Engineer: Which surface of the target does this binder cover? I have a nanobody posed against a Roadblock/LAMTOR2 domain-containing protein from Bdelloidea. It sits where the side of a helix meets strands and the loops between them, a patch that mixes greasy, polar and charged residues with exposed backbone.

Target sequence: MAFREVEGLLDRILALENVSGYVCMNPTGVPIRTTFDDEYTTKLVTQLHPFLERIKRTANHIGLKSVNELRLKTQKCEFLIRTDKECSFIVVQRQKKTKIETED

Starting nanobody: EVQLVESGGGLVQPGGSLRLSCTTSTSLSRFILMGWYRQAPGKQRELVASIVDSGYTNYADSMKGRFTISRDNARNTVFLEMNNLTTEDTAVYYCNARASGSTPDPEEYWGQGTQVTVSS

In silico complex, binder last:
Amino acid sequence: MAFREVEGLLDRILALENVSGYVCMNPTGVPIRTTFDDEYTTKLVTQLHPFLERIKRTANHIGLKSVNELRLKTQKCEFLIRTDKECSFIVVQRQKKTKIETED
Amino acid sequence: EVQLVESGGGLVQPGGSLRLSCTTSTSLSRFILMGWYRQAPGKQRELVASIVDSGYTNYADSMKGRFTISRDNARNTVFLEMNNLTTEDTAVYYCNARASGSTPDPEEYWGQGTQVTVSS
């Protein structure tokens, strides 16, 4: 995916209603583009990149060829991680609300 | 402290047009995303349009072709041009801005809202 195509995709992702931010990193875990500050971006990539690499190795060991998507759901938010051949996207989504309790 | 002030609402006949303005108390460069939401009586607040700091725009399906979002960085203002209005567009329209965050919870700001009423 060309760099300009990645930027266009990230703009579309950021415009989604429940997305709080993203990080795009290269295959070695170096951030390319981020909506977070430097400190939080570093925390994300240094923790999630090795984790993603371990998941890929685990999938291969149990007979699966690829990992298309990894979703980490917590009480506050959800991390969607997708890998393209040129970069990995970490998209942070707010927990989808069934009722408007705190931000209405 | 960040403040968003909407203006430009009012009463308009069906088929008419309005231009809403949202002026911020700080530079628009602080925000990664700004947008307009609306809430009709008895309904949930819904996205109308949003604009990313790069200029990319997004519209709810029901507003496409009729509404245009734009920004003027020099005036710290985001606009919503609304054309071919119908009674179903009657709602309070809210400006929203999202700033870069240091956590997964974004810094988000809302205006007080401006009433748009479409009636014959």

Analyst: On the target, Asp11, Arg12, Leu14 and Ala15 form the helical part. Ser20, Arg33, Thr34, Cys77, Phe79 and Arg94 lie in strands, and Glu17, Val19, Thr35, Phe36, Asp37 and Lys76 in loops. The nanobody reaches them mainly through CDR2 and CDR3, with help from CDR1. Its numbering here simply runs along the chain. Structures and binding outcomes alike are computational estimates drawn from predicted interfaces; none has been measured.

Engineer: Take the first design, which pairs S54Y in CDR2 with E108R in CDR3. How does it compare with the start?

Analyst: It is disfavored by the calculation, so the start remains the running best. Ser54 hydrogen-bonds to the target's Asp11, and Glu108 forms a salt bridge with its Arg94. The model cannot place either new side chain with confidence. Arg108 would bring positive charge towards a positive residue, which probably hurts, though the two replacements are not separated.

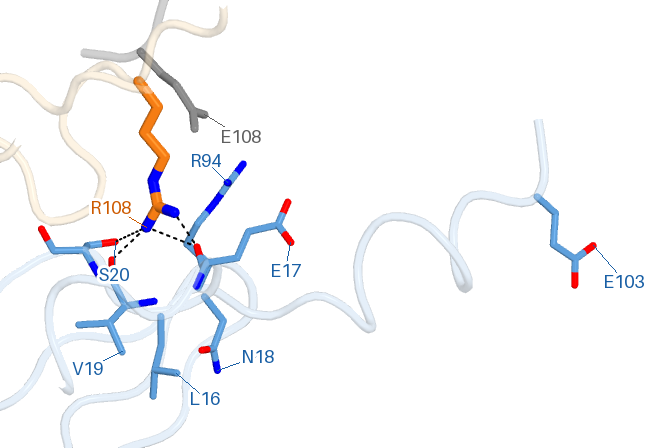
Close-up of E108R near the target's Val19, Ser20 and Arg94, with the old side chain in gray, the new one in orange and the target's residues in blue. Throughout, dashed lines are the polar contacts of just the one model drawn; only those that persist from model to model count as bonds in the text.

Engineer: The next design combines I32P in CDR1 with S102T in CDR3.

Analyst: Predicted affinity is lower, and the running best stays put. Ile32 rests against the target's Leu14, while Ser102 only grazes Asp37 and Tyr40. Neither replacement gets a reliable position. Proline is smaller than isoleucine, so a weaker greasy contact with Leu14 may be part of the cost.

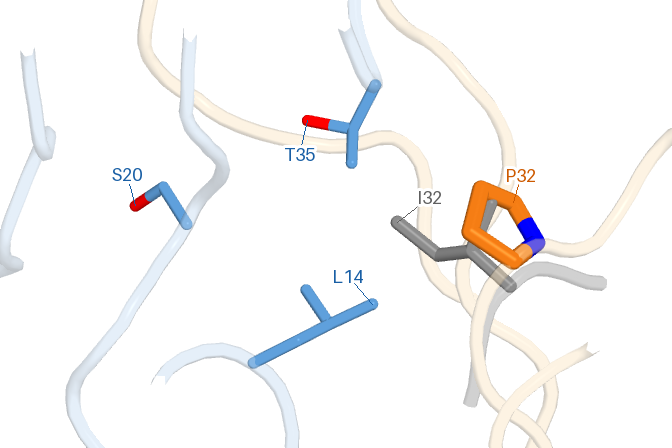
Close-up of I32P with the target's Leu14, Ser20 and Thr35.

Engineer: What about Y56W in CDR2 together with R98L in CDR3?

Analyst: The predicted effect is strongly negative, and neither replacement is kept. Tyr56 lies across the target's Asp11, Arg12 and Ala15, and Arg98 hydrogen-bonds to the backbone of Val19. Where the new side chains go is uncertain. Leucine's side chain cannot hydrogen-bond, so losing that link is a likely contributor. What tryptophan does alone remains unknown.

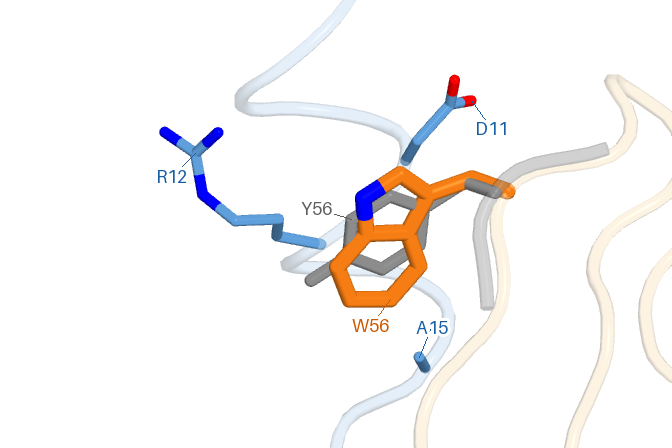
Close-up of Y56W with the target's Asp11, Arg12 and Ala15.

Engineer: Now two CDR3 replacements, T103S and D105F.

Analyst: This design is favored by the calculation and becomes the running best, carrying Ser103 and Phe105 forward. Asp105 has no steady partner, whereas Phe105 packs against the target's Lys76. Residue 103 touches Phe36 and Tyr40 only lightly, before and after. Elsewhere, the binder's Val52 reaches Leu14, and Arg98 adds hydrogen bonds to the backbone of Leu14 and Leu16. The large aromatic ring probably helps by filling space that aspartate left unused, but T103S came with it.

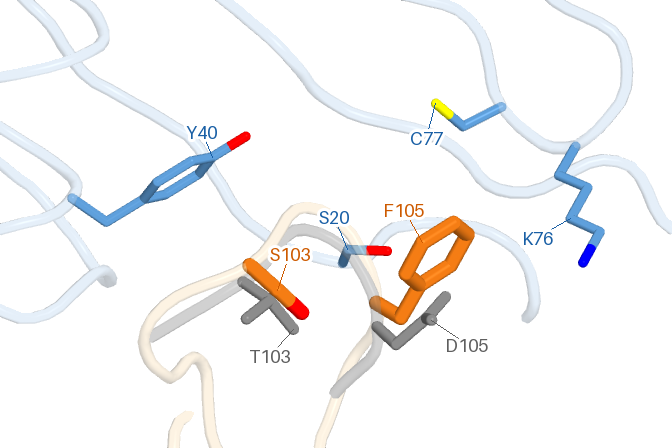
Close-up of D105F and T103S with the target's Ser20, Tyr40, Lys76 and Cys77.

Engineer: On that background, R98W and S102K, both in CDR3?

Analyst: Predicted affinity is much lower, so both are dropped. In the running best, Arg98 hydrogen-bonds to the backbone of the target's Leu14, Leu16, Glu17 and Val19. Ser102 still makes only slight contact with Asp37 and Tyr40. The model is unsure of both new side chains. Tryptophan carries no charge and has less hydrogen-bonding capacity than arginine, so it is unlikely to replace that network.

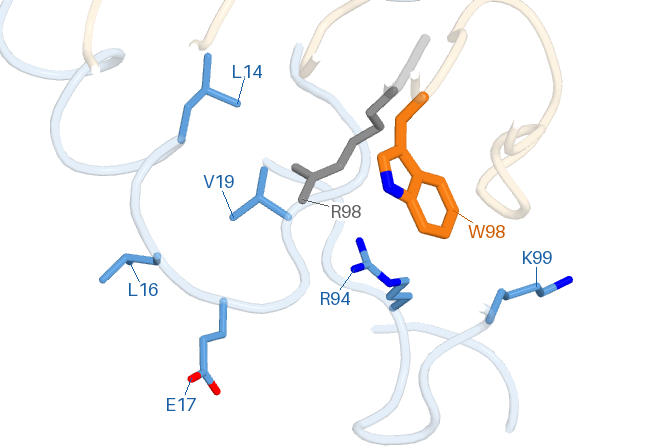
Close-up of R98W with the target's Leu14, Leu16, Glu17, Val19 and Arg94.

Engineer: S54Y returns, this time with S100T in CDR3.

Analyst: The calculation disfavors it, and the running best is unchanged. Tyr54 gives up Ser54's hydrogen bond to the target's Asp11 and bonds instead to Tyr22 and Arg33, also packing on Arg33. Ser100 hydrogen-bonds to the backbone of Ser20 and to Thr35, and packs on Thr35; Thr100 rests on Phe36 and Asp37 instead. The binder's Leu33 gains Leu14, but Val52 loses it, Arg98 loses its bond to Leu16 and Pro104 loses Phe79. The lost polar contacts may outweigh the new ones.

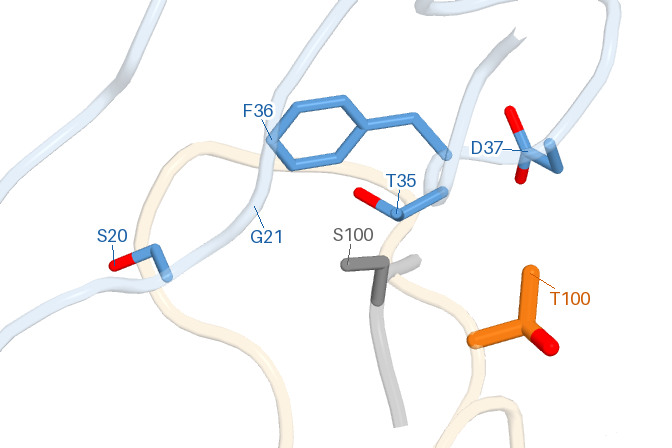
Close-up of S100T with the target's Ser20, Gly21, Thr35, Phe36 and Asp37.

Engineer: And S50I in CDR2 with G101K in CDR3?

Analyst: Predicted affinity is lower, and neither is retained. Ser50 barely meets the target's Ala15, while Ile50 packs on it. Lys101 preserves glycine's backbone-to-backbone hydrogen bond with Asp37. Pro104 does lose Phe79, but the contacts offer no clear reason for the result.

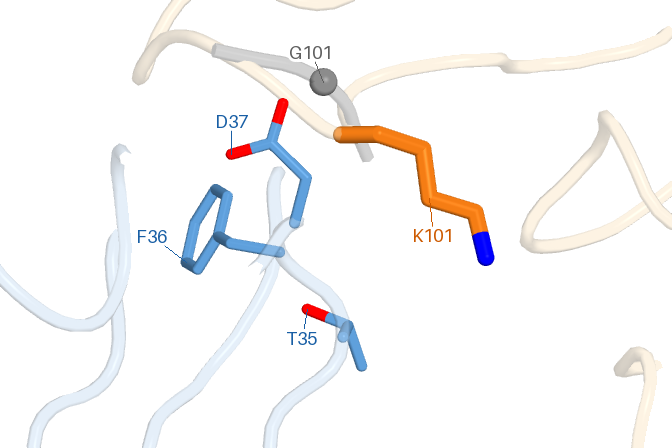
Close-up of G101K with the target's Thr35, Phe36 and Asp37.

Engineer: The same CDR2 position now takes S50N, alongside S100R in CDR3.

Analyst: The predicted effect is positive, so Asn50 and Arg100 join the running best. Asn50 hydrogen-bonds to the backbone of the target's Ala15 and packs on that residue. Arg100 trades serine's contacts for a hydrogen bond to the backbone of Thr34 and packing on Thr35 and Phe36. The binder's Leu47 gains Glu17, while Val52 lets go of Asp11 and Leu14, and Arg98 of Leu14's backbone. Larger polar side chains probably suit this exposed backbone, but the pair cannot be split.

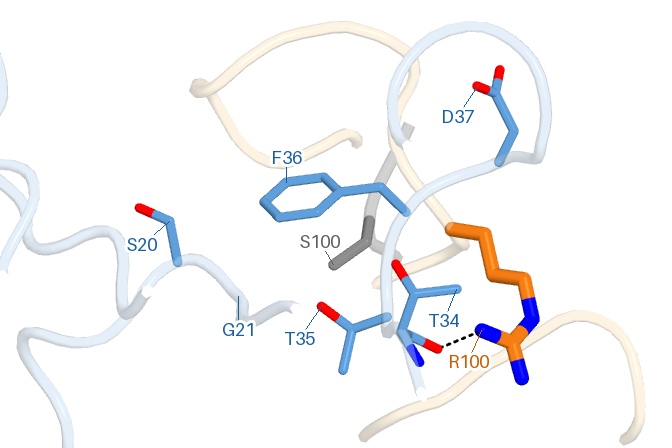
Close-up of S100R with the target's Ser20, Thr34, Thr35, Phe36 and Asp37.

Engineer: Next, S54G in CDR2 and S102T in CDR3.

Analyst: This design is disfavored, and the running best holds. Gly54 has no side chain to keep the hydrogen bond with the target's Asp11, a plausible cost. Thr102 packs on Asp37, where serine only brushed it. Val52 also regains Asp11, Gly101 pairs its backbone with that of Thr35, and Glu108 bridges to Arg94, yet these gains do not rescue the prediction.

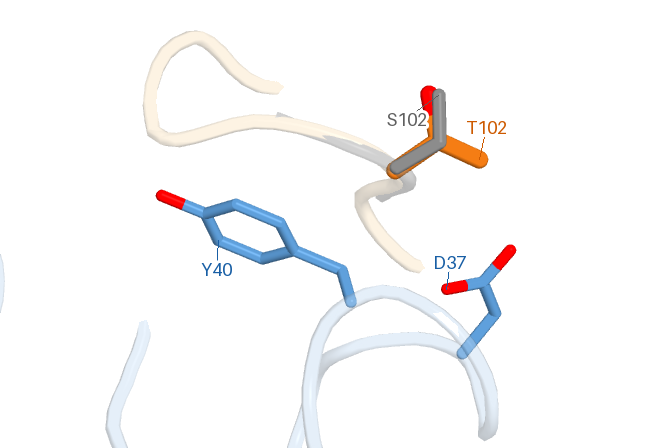
Close-up of S102T with the target's Asp37 and Tyr40.

Engineer: Y56A in CDR2 with R98G in CDR3?

Analyst: Predicted affinity falls sharply, and both are discarded. Tyr56 covers the target's Asp11, Arg12 and Ala15, and Arg98 hydrogen-bonds to Val19's backbone. The model has no firm placement for the replacements. Both are far smaller, so lost contact is the likely reason, without showing which loss matters more.

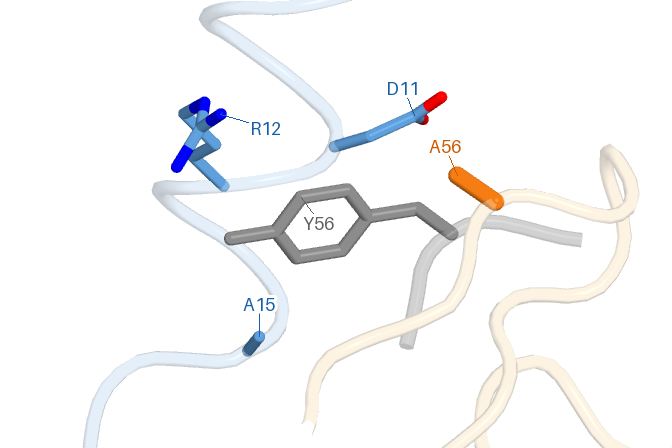
Close-up of Y56A with the target's Asp11, Arg12 and Ala15.

Engineer: I32T in CDR1, joined by S102D in CDR3.

Analyst: The predicted effect is negative, and the running best stays. Ile32 packs on the target's Leu14 and Thr35; Thr32 hardly meets them. Asp102 puts negative charge near the target's Asp37, so repulsion may contribute. Arg100 also loses its hydrogen bond to Thr34's backbone and its packing on Thr35.

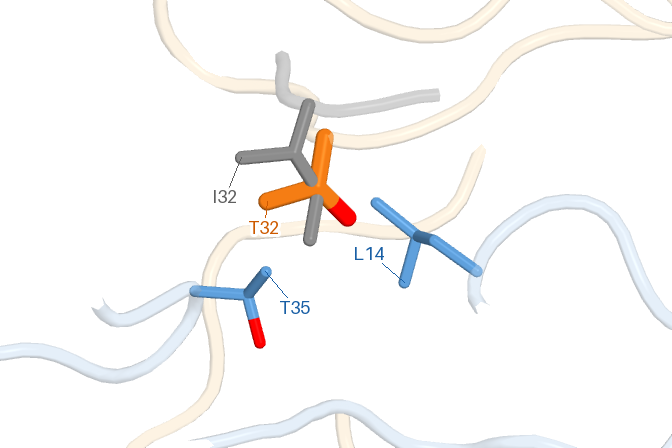
Close-up of I32T with the target's Leu14 and Thr35.

Engineer: Then R100G and S103T, both in CDR3.

Analyst: The calculation disfavors this one too, and neither is carried forward. Arg100 bonds to the backbone of the target's Thr34 and packs on Thr35 and Phe36, while Gly100 barely reaches Thr35. Residue 103 keeps the same faint contact with Phe36 and Tyr40. Losing the arginine side chain is the likelier cost, though S103T is not cleared.

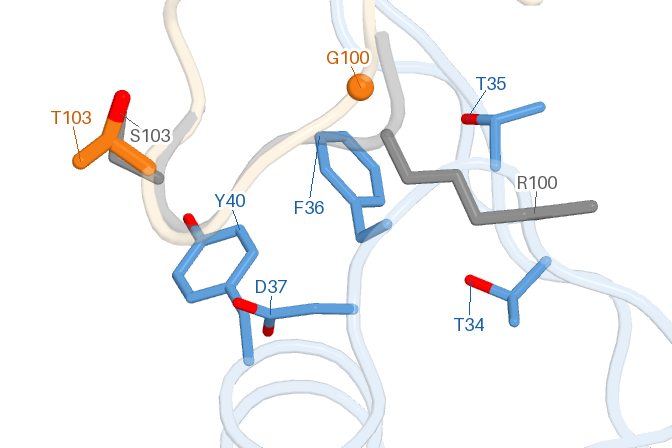
Close-up of R100G and S103T with the target's Thr34, Thr35, Phe36, Asp37 and Tyr40.

Engineer: Suppose R100G comes instead with I32V in CDR1.

Analyst: Predicted affinity is again lower, and the running best is unchanged. Val32 still packs on the target's Leu14 but no longer on Thr35, and Gly100 loses nearly all of arginine's contacts. That repeated loss at 100 is a reasonable suspect, but this design cannot judge I32V by itself.

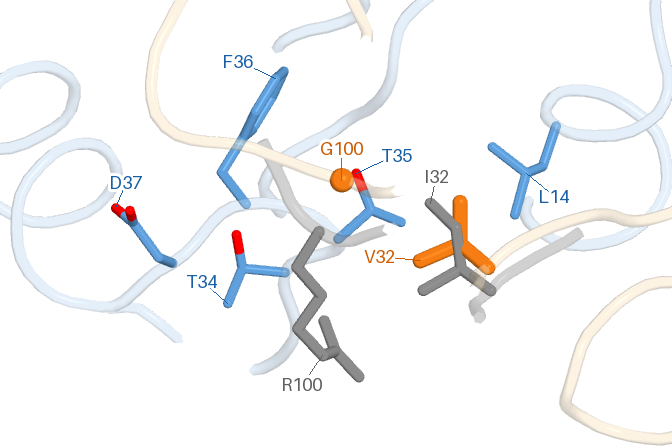
Close-up of R100G and I32V with the target's Leu14, Thr34, Thr35, Phe36 and Asp37.

Engineer: How does Y56Q in CDR2 fare with S102E in CDR3?

Analyst: Much worse by prediction, so both are rejected. Gln56 keeps the target's Asp11 but loses Arg12 and Ala15. Glu102 sets a negative charge close to Asp37. Val52 gains Asp11, Arg98 the backbone of Leu14 and Phe105 Arg94, while Leu47 loses Glu17 and Arg100 loses Thr35. The missing aromatic ring probably matters, but the unfavorable charge could share the blame.

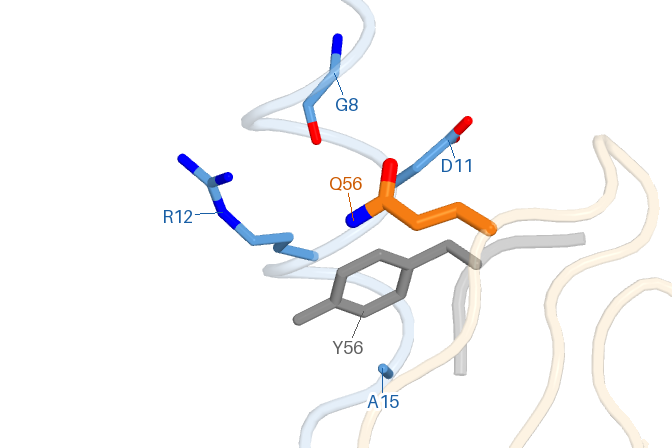
Close-up of Y56Q with the target's Gly8, Asp11, Arg12 and Ala15.

Engineer: Two small CDR3 replacements follow, G101A and S103V.

Analyst: The design is disfavored, leaving the running best as it was. Ala101 keeps the backbone pairing with the target's Asp37, and Val103 touches Phe36 and Tyr40 as lightly as serine did. Arg100 even gains a hydrogen bond to Thr35's backbone, and Glu108 its salt bridge with Arg94. Nothing in these contacts accounts for the drop.

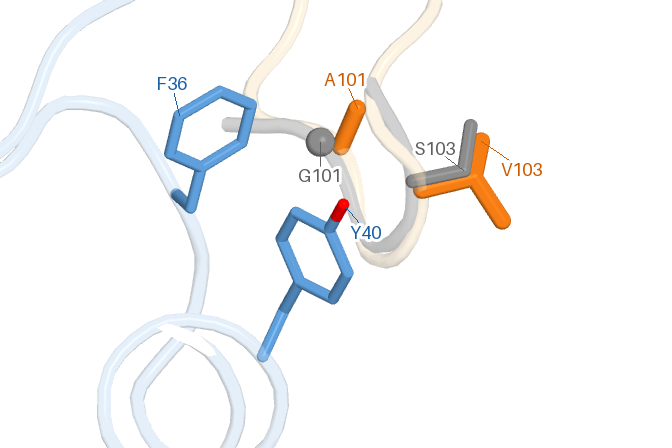
Close-up of G101A and S103V with the target's Phe36 and Tyr40.

Engineer: I32V comes back, now with E107P in CDR3.

Analyst: Predicted affinity is higher, and Val32 and Pro107 enter the running best. Val32 keeps isoleucine's packing on the target's Leu14 and Thr35, and residue 107 has no steady partner before or after. The gains lie elsewhere: Arg98 packs on Ser20, Pro106 on Phe36, and Glu108 bridges to Arg94. Any benefit is therefore probably indirect, and it cannot be assigned to one replacement.

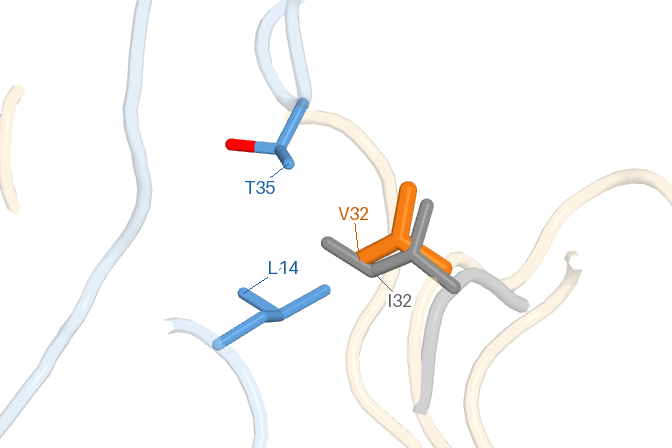
Close-up of I32V with the target's Leu14 and Thr35.

Engineer: What if both V32I and F105D are made, restoring the starting residues there?

Analyst: The predicted effect is negative, so Val32 and Phe105 stay. Ile32 makes the same contacts as valine. Asp105, however, abandons the target's Lys76 and Cys77 and only skims Arg94. Losing the aromatic packing is the likelier reason, though isoleucine's share is untested.

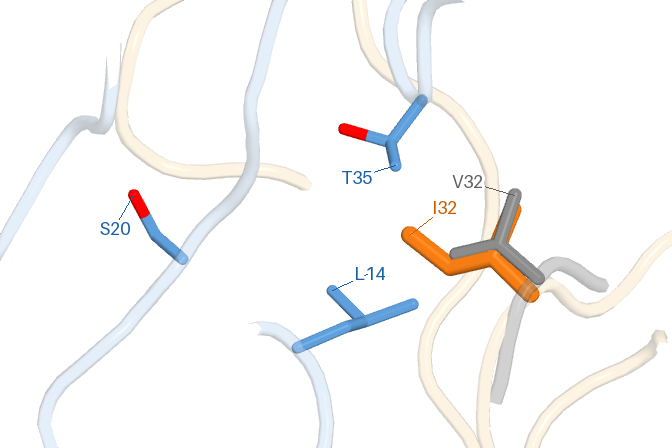
Close-up of V32I with the target's Leu14, Ser20 and Thr35.

Engineer: And R100D with P106V, both in CDR3?

Analyst: It is strongly disfavored, and neither is accepted. Arg100 bonds to the backbone of the target's Thr34 and packs on Phe36; Pro106 packs on Ser20 and Phe36. The new side chains have no dependable placement. Aspartate is shorter and reverses arginine's charge, so it probably cannot stand in for it, but P106V may add to the damage.

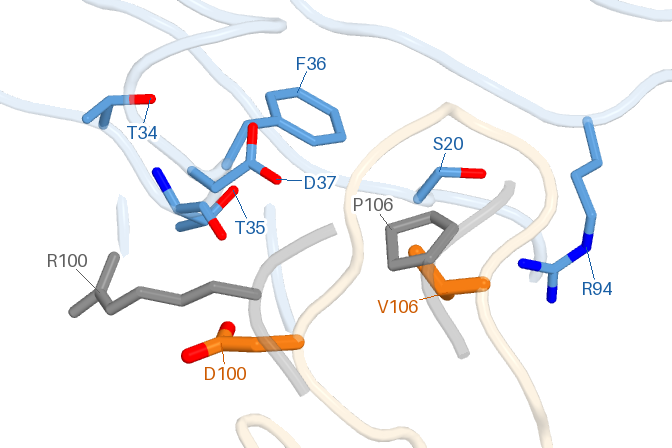
Close-up of R100D and P106V with the target's Ser20, Thr34, Thr35, Phe36, Asp37 and Arg94.

Engineer: Which design stands as the overall best?

Analyst: The one that took up I32V and E107P, on top of T103S, D105F, S50N and S100R. Its predicted affinity is far higher than the start's, although the modelled interface earns only moderate confidence.

Final nanobody: EVQLVESGGGLVQPGGSLRLSCTTSTSLSRFVLMGWYRQAPGKQRELVANIVDSGYTNYADSMKGRFTISRDNARNTVFLEMNNLTTEDTAVYYCNARARGSSPFPPEYWGQGTQVTVSS

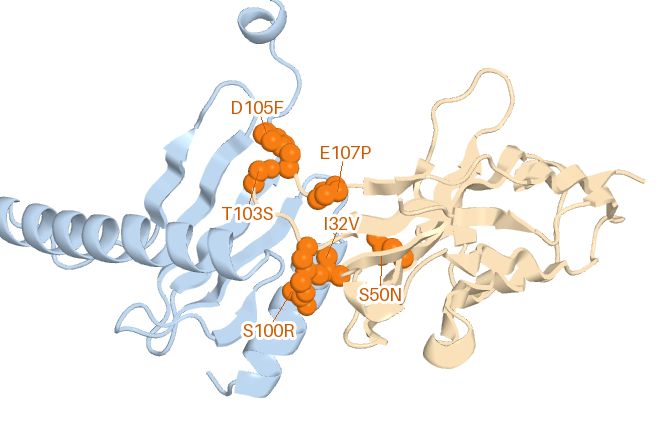
The whole final complex, with the target in pale blue, the binder in pale orange and the side chains that differ from the start as orange spheres.

Engineer: So what does this target want from a binder?

Analyst: Against the helix, the predictions favor an aromatic tyrosine at 56, over Asp11, Arg12 and Ala15. Tryptophan, alanine and glutamine all come out far worse, each with a partner replacement. They also favor a small hydrogen-bonding serine at 54, facing Asp11; tyrosine and glycine both sit in weaker designs. Position 50 suits asparagine, which bonds to Ala15's backbone, better than isoleucine, as far as paired replacements can tell. At 32, a compact greasy residue fits Leu14: valine is in the best design, isoleucine makes similar contacts, and proline and threonine look poorer.

In CDR3, arginine at 98 appears central because it hydrogen-bonds to exposed target backbone; leucine, tryptophan and glycine all accompany large losses. Arginine at 100 is also favored, with glycine and aspartate in weaker designs. An aromatic phenylalanine at 105 suits Lys76 and Cys77 better than aspartate. Proline at 106 and glutamate at 108, opposite Arg94, are worth keeping, though each was tested only once, and in company.

The predictions advise against adding negative charge at 102, near Asp37. Threonine and lysine there did not help either, so serine is the safer choice. Glycine at 101 and serine at 103 also look best left alone, for reasons the contacts do not reveal. Since every design changed two residues, single replacements would be the clearest next test of these lessons.